Researcher: What is the target?

Modeller: Interleukin-5 from the tammar wallaby, Notamacropus eugenii. The site spans helices and neighbouring loops, mixing hydrophobic and charged side chains. All structures and binding outcomes here are computed predictions, not assay measurements.

Researcher: The target sequence is: GIATGNPVSRLVTETLSLITAHRTLLIGNGTLRISIPDPQNHPLCIEEIFQGIETLKNQTAEENVVEKIFQNLSSLKGYITAKEKQCGGERRRVEQFLDYLEEFLRTINIEWNTEWTVES

The starting nanobody, numbered sequentially rather than by an antibody scheme, is: QVQLQESGGGLVQPGGSLRLSCAASGFPFDARWMYWVRQAPEKGLEWVSTISLKSRFIYYKDSVKGRFTVSRDNAKNTLYLQMNSLKPEDAAQYYCAKPGSIFKADYDGDELALYRGQGTQVTVSS

Structure prediction before any mutation:
């Protein structure tokens, strides 16, 4: 059936599962470089993350997977009230971009579960 | 309740070394990016270093690159800053910091608020 619980955790879990299940194909031959956000003292480099996803989408045979990741991140952005900030960053391998995205998603999930659910 | 306790500061000569520690409790330390910031007298907080959940992403302010090394031990809920080749301009109160909630709009101006401990003083003098 359809889960009716925590929508943020559902989106995070689905997105992490997509990354894990398709990781080797998303990395490809390892020649693509994507800017890895440099957040300094805040974790919200959402615009740079979307730019990285678009770069990956344009260079991968896994377009449908990347589009689903993009859609899930867009849905997650709707729950974040914190102001995003321009981050920039160095270009690195797709593997490192996916690692960054995983750490971002895990941060989102834990923060939601520890901060919001107590108030509802 | 979030608690952060910095230690390891002291007086050192230029070129010397110090190792700072930060004991953390009251939050899931292994699920948070952690930060070192510092404040010199009559100045604002200055970002020094950032370390991701599993130390895969580490960032430094340009002026400390090559001299400072951040690390974390998630099993001990402890953050570290190894400071080598210390300069007079590194003298400051050093704080470890946890960012504010991204879902509760916990800001200080345009930046997420930083929750920090009491700090530890680093003094560099000849």
């Amino acid at each position: 059936g359809i889960a009716t619980g925590n929508p943020v955790s559902r989106l995070v879990t689905e997105t992490l599962s997509l990354i894990t299940a398709h990781r080797t194909l998303l990395i490809g031959n390892g020649t693509l470089r994507i800017s890895i956000p440099d957040p300094q003292n805040h974790p919200l480099c959402i615009e740079e993350i979307f730019q990285g996803i678009e770069t990956l989408k344009n260079q991968t045979a896994e377009e449908n997977v990347v589009e689903k990741i993009f859609q899930n991140l867009s849905s997650l952005k709707g729950y974040i009230t914190a102001k995003e900030k321009q981050c920039g960053g160095e270009r690195r391998r797709v593997e490192q971009f996916l690692d960054y995205l995983e750490e971002f998603l895990r941060t989102i999930n834990i923060e939601w579960n520890t901060e919001w659910t107590v108030e509802s | 309740q979030v608690q952060l306790q910095e230690s390891g500061g002291g007086l050192v000569q230029p070129g010397g070394s110090l190792r700072l520690s930060c004991a953390a409790s009251g939050f899931p330390f292994d699920a948070r990016w952690m930060y070192w910031v510092r404040q010199a007298p009559e100045k604002g907080l200055e970002w020094v270093s950032t370390i991701s959940l599993k130390s895969r992403f580490i960032y430094y302010k340009d002026s400390v690159k090559g001299r400072f090394t951040v690390s974390r031990d998630n099993a001990k809920n402890t953050l570290y800053l190894q400071m080598n080749s210390l300069k007079p301009e590194d003298a400051a109160q050093y704080y470890c910091a946890k960012p504010g909630s991204i879902f509760k709009a916990d800001y200080d101006g345009d930046e997420l608020a930083l929750y920090r401990g009491q700090g530890t003083q680093v003094t560099v003098s000849s």

What does p.Trp33Ile/p.Tyr35Leu/p.Phe103Met/p.Ala105Thr do to the binder?

Modeller: In CDR1, Trp33 touches target Pro39, Tyr100 and Thr107, and Tyr35 meets target Gln40 and Asn41. In CDR3, Phe103 lies against target Ile80 and Trp112, and Ala105's backbone hydrogen-bonds to target Thr81. Predicted binding is far weaker, with no reliable pose. Losing aromatic bulk may be responsible.

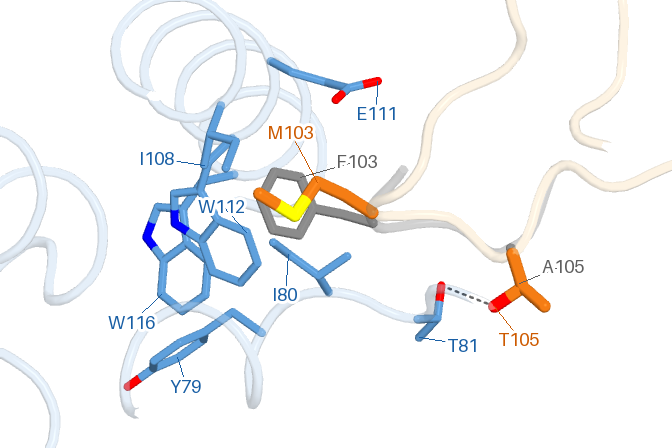
The p.Phe103Met/p.Ala105Thr changes near target Thr81 and Trp112, with old side chains gray, new ones orange and target residues blue. Dashes in these pictures mark polar contacts in a single prediction; the description keeps to bonds found in a majority of the models.

Researcher: And p.Ser52Tyr/p.Tyr107Asp?

Modeller: Ser52 in CDR2 hydrogen-bonds to target Glu103, and Tyr107 in CDR3 to the target backbone at Ala82 and Lys83. This variant scores far below the parent sequence and finds no dependable placement. Tyrosine may crowd serine's space, while aspartate may fall short of that backbone.

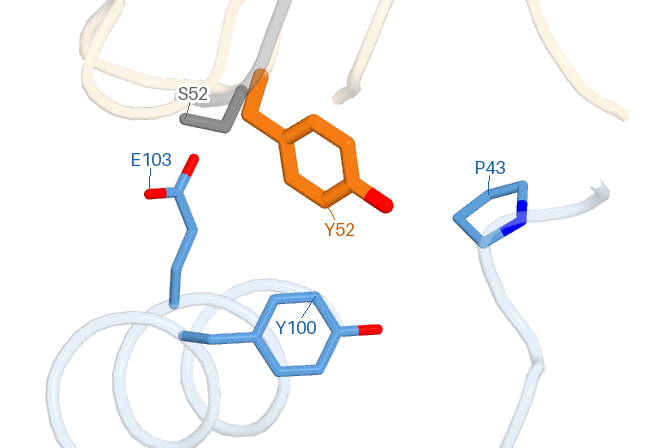
The p.Ser52Tyr change near target Tyr100 and Glu103.

Researcher: What about p.Arg32Tyr/p.Phe103Leu?

Modeller: Arg32 in CDR1 rests against target Glu111, as does Phe103. Predicted binding is essentially unchanged. Tyr32 hydrogen-bonds to target Glu115, and Leu103 still meets target Ile80, Ile108 and Trp112, suggesting that this hydrophobic patch does not require a ring.

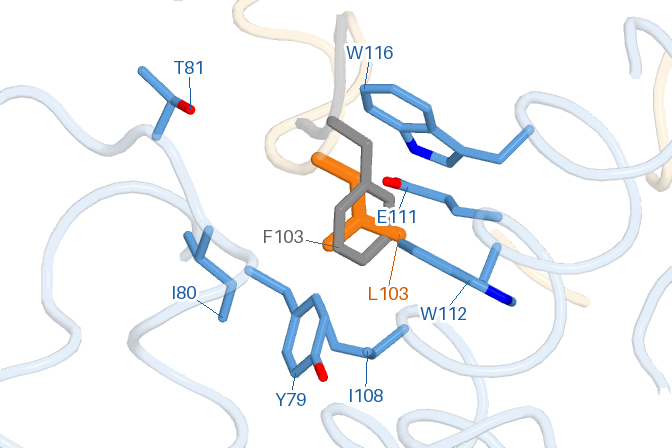
The p.Phe103Leu change near target Ile80, Ile108 and Trp112.

Researcher: And p.Phe57Leu/p.Tyr59His, in CDR2?

Modeller: Phe57 covers target Ile36, Asp99, Tyr100 and Glu103, while Tyr59 follows target Pro37 to Pro39. The variant comes out about level in the prediction. The smaller residues lose target Ile36, Pro37 and Asp38, so those contacts seem dispensable.

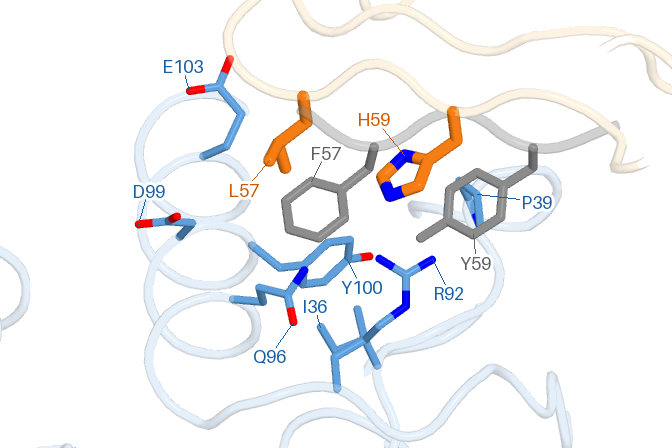
The p.Phe57Leu/p.Tyr59His changes near target Ile36, Pro39 and Tyr100.

Researcher: How does p.Arg32Tyr/p.Gly100Lys fare?

Modeller: Arg32 leans on target Glu111, which Gly100 in CDR3 only grazes. The modelled interface deteriorates. Tyr32 meets target Ile110 and Glu111, Lys100 adds little, and binder Leu53 loses its packing against target Glu103. The contacts offer no clear cause.

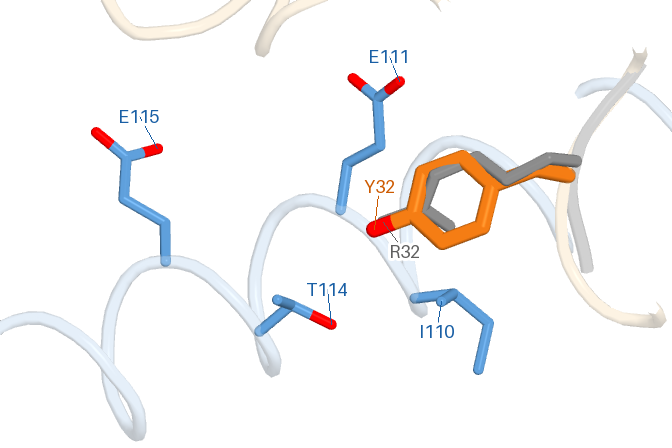
The p.Arg32Tyr change near target Ile110 and Glu111.

Researcher: And p.Leu53Lys/p.Ser101Trp/p.Ala105Gln/p.Tyr107Lys?

Modeller: The original residues hydrogen-bond to target Glu103, Glu111, Thr81 and the Ala82–Lys83 backbone, respectively. The variant underperforms badly in silico, and its pose is uncertain. Tryptophan may not fit where a small serine sat, though any of these changes could contribute.

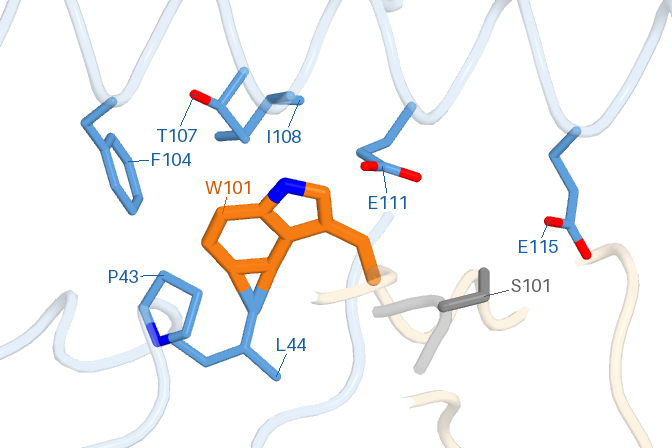
The p.Ser101Trp change near target Thr107 and Glu111.

Researcher: What about p.Gly100Lys/p.Phe103Leu?

Modeller: Gly100 skims target Glu111, and Phe103 occupies the patch around target Ile108 and Trp112. The pair scores about the same as the parent sequence. Lys100 reaches target Trp116, and Leu103 pairs its backbone with target Thr81 and Ala82. Binder Ile102 loses contacts there, so the exchange may cancel out.

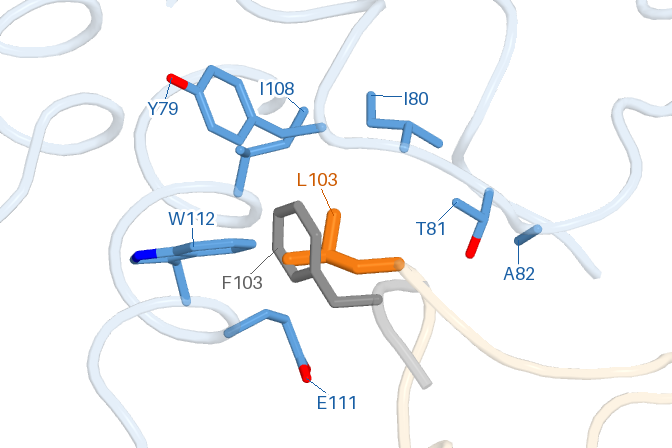
The p.Phe103Leu change near target Thr81, Ala82 and Trp112.

Researcher: And p.Tyr35Thr/p.Ile102Arg?

Modeller: Tyr35 touches target Gln40 and Asn41, while Ile102 in CDR3 nestles among target Leu44, Ala82 and Ile108. Predicted binding is weaker. Thr35 makes no lasting contact, although Arg102 forms a salt bridge with target Glu111. That bridge may not repay the lost packing and the cost of placing a charge among hydrophobic groups.

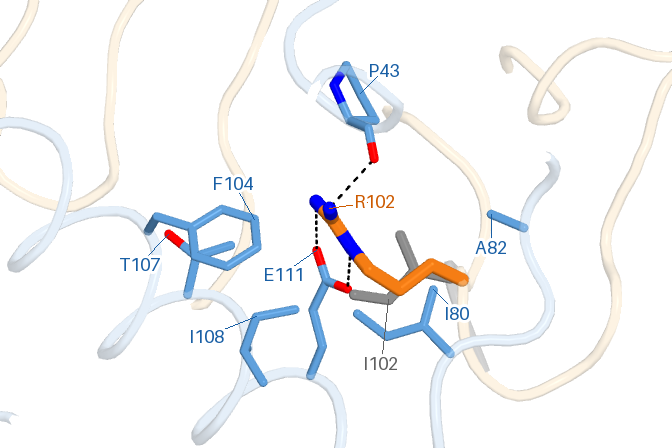
The p.Ile102Arg change near target Pro43, Ile108 and Glu111.

Researcher: How about p.Ala105Pro/p.Glu111Gln, in CDR3?

Modeller: Ala105's backbone bonds to target Thr81, and the binder's Glu111 forms a salt bridge with target Lys85. The modelled interface improves, and this becomes the parent sequence. Pro105 rests on target Thr81 and Ala82, while Gln111 gives up the bridge. Proline may usefully stiffen the loop, but neither change is tested alone.

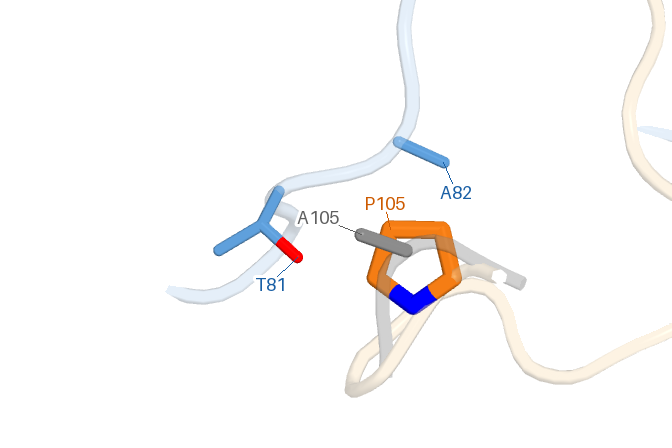
The p.Ala105Pro change near target Thr81 and Ala82.

Researcher: And p.Leu53Gln/p.Pro99Ile/p.Phe103Leu/p.Leu112Ile?

Modeller: Leu53 in CDR2 touches target Glu103, Phe103 meets target Trp112, and Pro99 and Leu112 in CDR3 both contact target Pro43. Predicted binding is probably weaker. Gln53 adds a hydrogen bond to target Thr107, but Ile112 moves to target His42, and binder Ile102 loses backbone pairing with target Thr81 and Ala82. These losses may outweigh the gain.

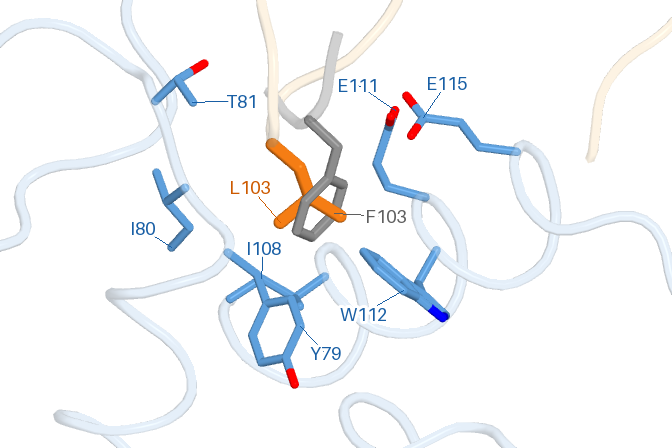
The p.Phe103Leu change near target Ile80, Thr81 and Trp112.

Researcher: What does p.Pro28Thr/p.Arg32Tyr do?

Modeller: Pro28 in CDR1 brushes target Ile110 and Thr114. Arg32 now has a salt bridge to target Glu111 and a hydrogen bond to target Thr114. The variant comes out behind in the prediction. Thr28 bonds to target Glu115, but Tyr32 keeps neither of arginine's polar links, which may matter in this pose.

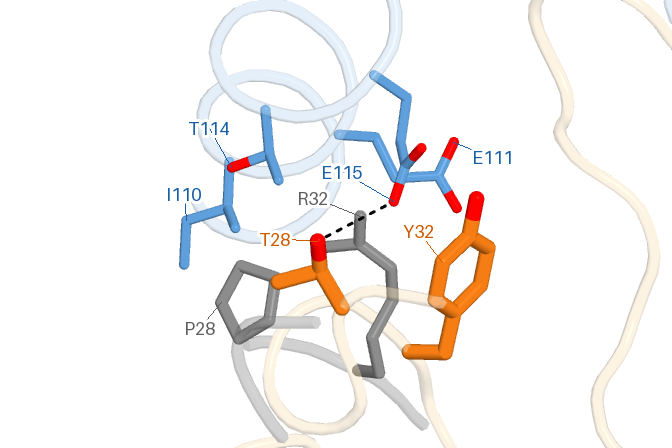
The p.Pro28Thr/p.Arg32Tyr changes near target Glu111, Thr114 and Glu115.

Researcher: And p.Arg32Tyr/p.Leu53Gln/p.Gly100Lys/p.Phe103Leu?

Modeller: Arg32 pairs with target Glu111, with Gly100 close by. Leu53 meets target Glu103, and Phe103 target Tyr79, Ile80 and Trp112. This variant outperforms the parent sequence in silico and replaces it. The pose shifts: Tyr32 hydrogen-bonds to target Glu111, Gln53 to target Thr107, and Leu103's backbone to target Thr81 and Glu111, while Lys100 has no steady partner. Each change appears in earlier variants that bring no gain, so the benefit probably depends on the combination.

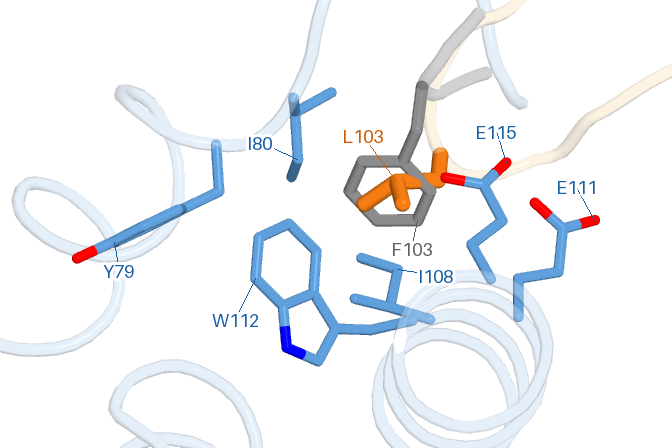
The p.Phe103Leu change near target Glu111 and Trp112, with the old binder laid onto the new pose.

Researcher: What about p.Asp110Gly/p.Leu112Ile?

Modeller: In CDR3, Asp110's backbone bonds to target Lys85, and Leu112 lies across target Asn41, Pro43 and Leu44. The pair scores below the parent sequence. Gly110 keeps the bond, but Ile112 touches only target Asn41 and His42. Isoleucine again leaves target Pro43, suggesting that leucine's branching fits better.

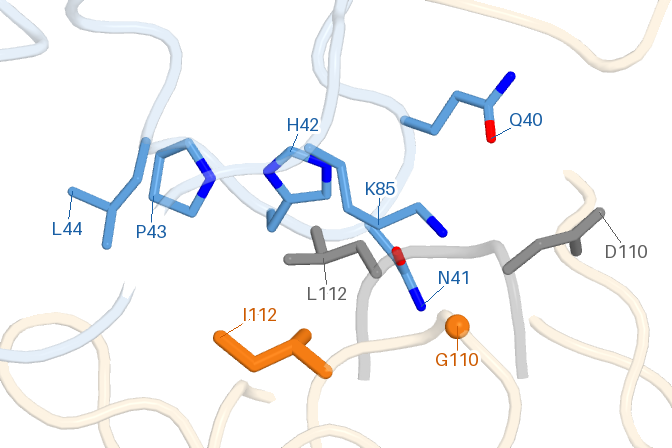
The p.Asp110Gly/p.Leu112Ile changes near target Asn41, Pro43 and Lys85.

Researcher: And p.Ala31Leu/p.Arg56Tyr/p.Pro105Gln/p.Asp106Tyr?

Modeller: Ala31's backbone bonds to target Thr107, and Pro105 sits on target Pro43 and Leu44. Arg56 in CDR2 and Asp106 in CDR3 form salt bridges, the former with target Asp99 and Glu103, the latter with target Lys83. Predicted binding weakens. Leu31 and Gln105 add contacts, but neutral tyrosines cannot keep the bridges, a plausible cause.

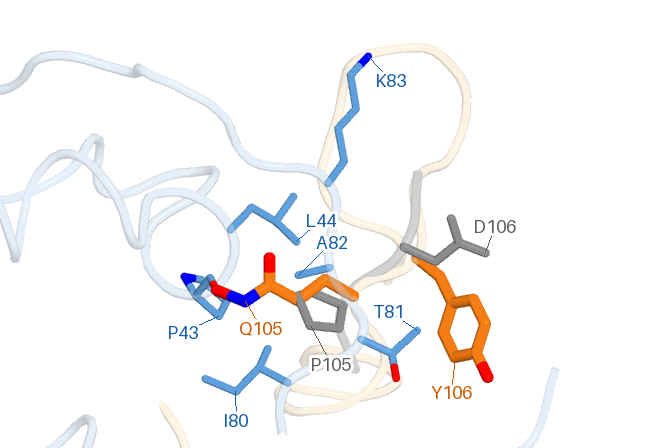
The p.Pro105Gln/p.Asp106Tyr changes near target Pro43, Leu44 and Lys83.

Researcher: How does p.Pro28Thr/p.Pro99Ile fare?

Modeller: The prolines only graze target Ile110 and Pro43, respectively. The variant comes out ahead in the prediction and becomes the parent sequence. Thr28 and Ile99 settle against those same residues, and binder Asp30 gains a salt bridge with target Arg106. Both changes appear earlier without a gain, so their closer fit may depend on the shifted pose or the accompanying residues.

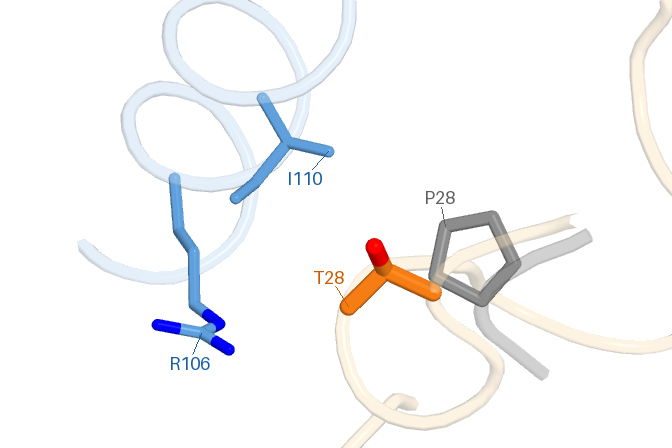
The p.Pro28Thr change near target Arg106 and Ile110.

Researcher: And p.Trp33Thr/p.Tyr35Leu/p.Leu103Met/p.Leu112Phe?

Modeller: Trp33 contacts target Pro39, His42, Tyr100 and Glu103, and Tyr35 lightly brushes target Gln40. Leu103 meets target Glu111 and Trp112, and Leu112 target Asn41, Pro43 and Leu44. The modelled interface deteriorates sharply, leaving no trustworthy pose. Removing tryptophan's broad ring is a plausible cause, though it is never tested separately.

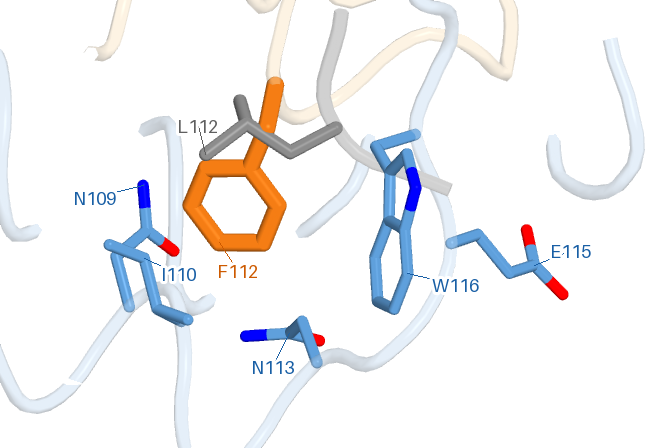
The p.Leu112Phe change with target Ile110, Asn113 and Trp116, the old binder laid onto the new pose.

Researcher: Which design is best overall?

Modeller: The one carrying p.Pro28Thr/p.Arg32Tyr/p.Leu53Gln/p.Pro99Ile/p.Gly100Lys/p.Phe103Leu/p.Ala105Pro/p.Glu111Gln. Its predicted binding is far stronger than the starting nanobody's, with a confidently modelled interface. Its sequence is: QVQLQESGGGLVQPGGSLRLSCAASGFTFDAYWMYWVRQAPEKGLEWVSTISQKSRFIYYKDSVKGRFTVSRDNAKNTLYLQMNSLKPEDAAQYYCAKIKSILKPDYDGDQLALYRGQGTQVTVSS

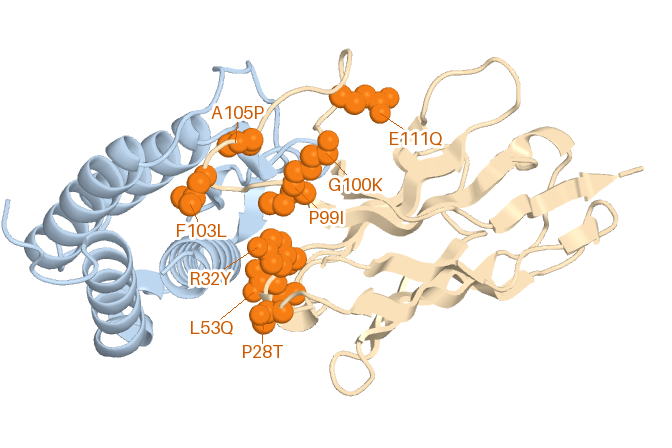
The whole final complex, target pale blue and binder pale orange, with side chains that differ from the start as orange spheres.

Researcher: What does this target want from a binder?

Modeller: The predictions favor a hydrophobic CDR3, with Ile102 against target Phe104 and Ile108, Leu103 against target Trp112, and Ile99, Pro105 and Leu112 around target Pro43. Hydrogen bonds accompany this packing, from binder Ser101 to target Glu111, Gln53 to target Thr107, and Leu103's backbone to target Thr81. Binder Trp33 and Phe57 cover target Tyr100, though leucine seems tolerated at 57, while Thr28 and Tyr32 lie along the target helix at Ile110 and Thr107. Binder Asp30, Arg56 and Asp106 supply opposite charges for target Arg106, Asp99 and Lys83.

Because the changes come in groups, the warnings are inferences. The predictions argue against shrinking binder Trp33 or Tyr35, putting bulky rings at Ser52 or Ser101, introducing charge at Ile102 or Tyr107, reshaping Leu112, or neutralizing Arg56 and Asp106.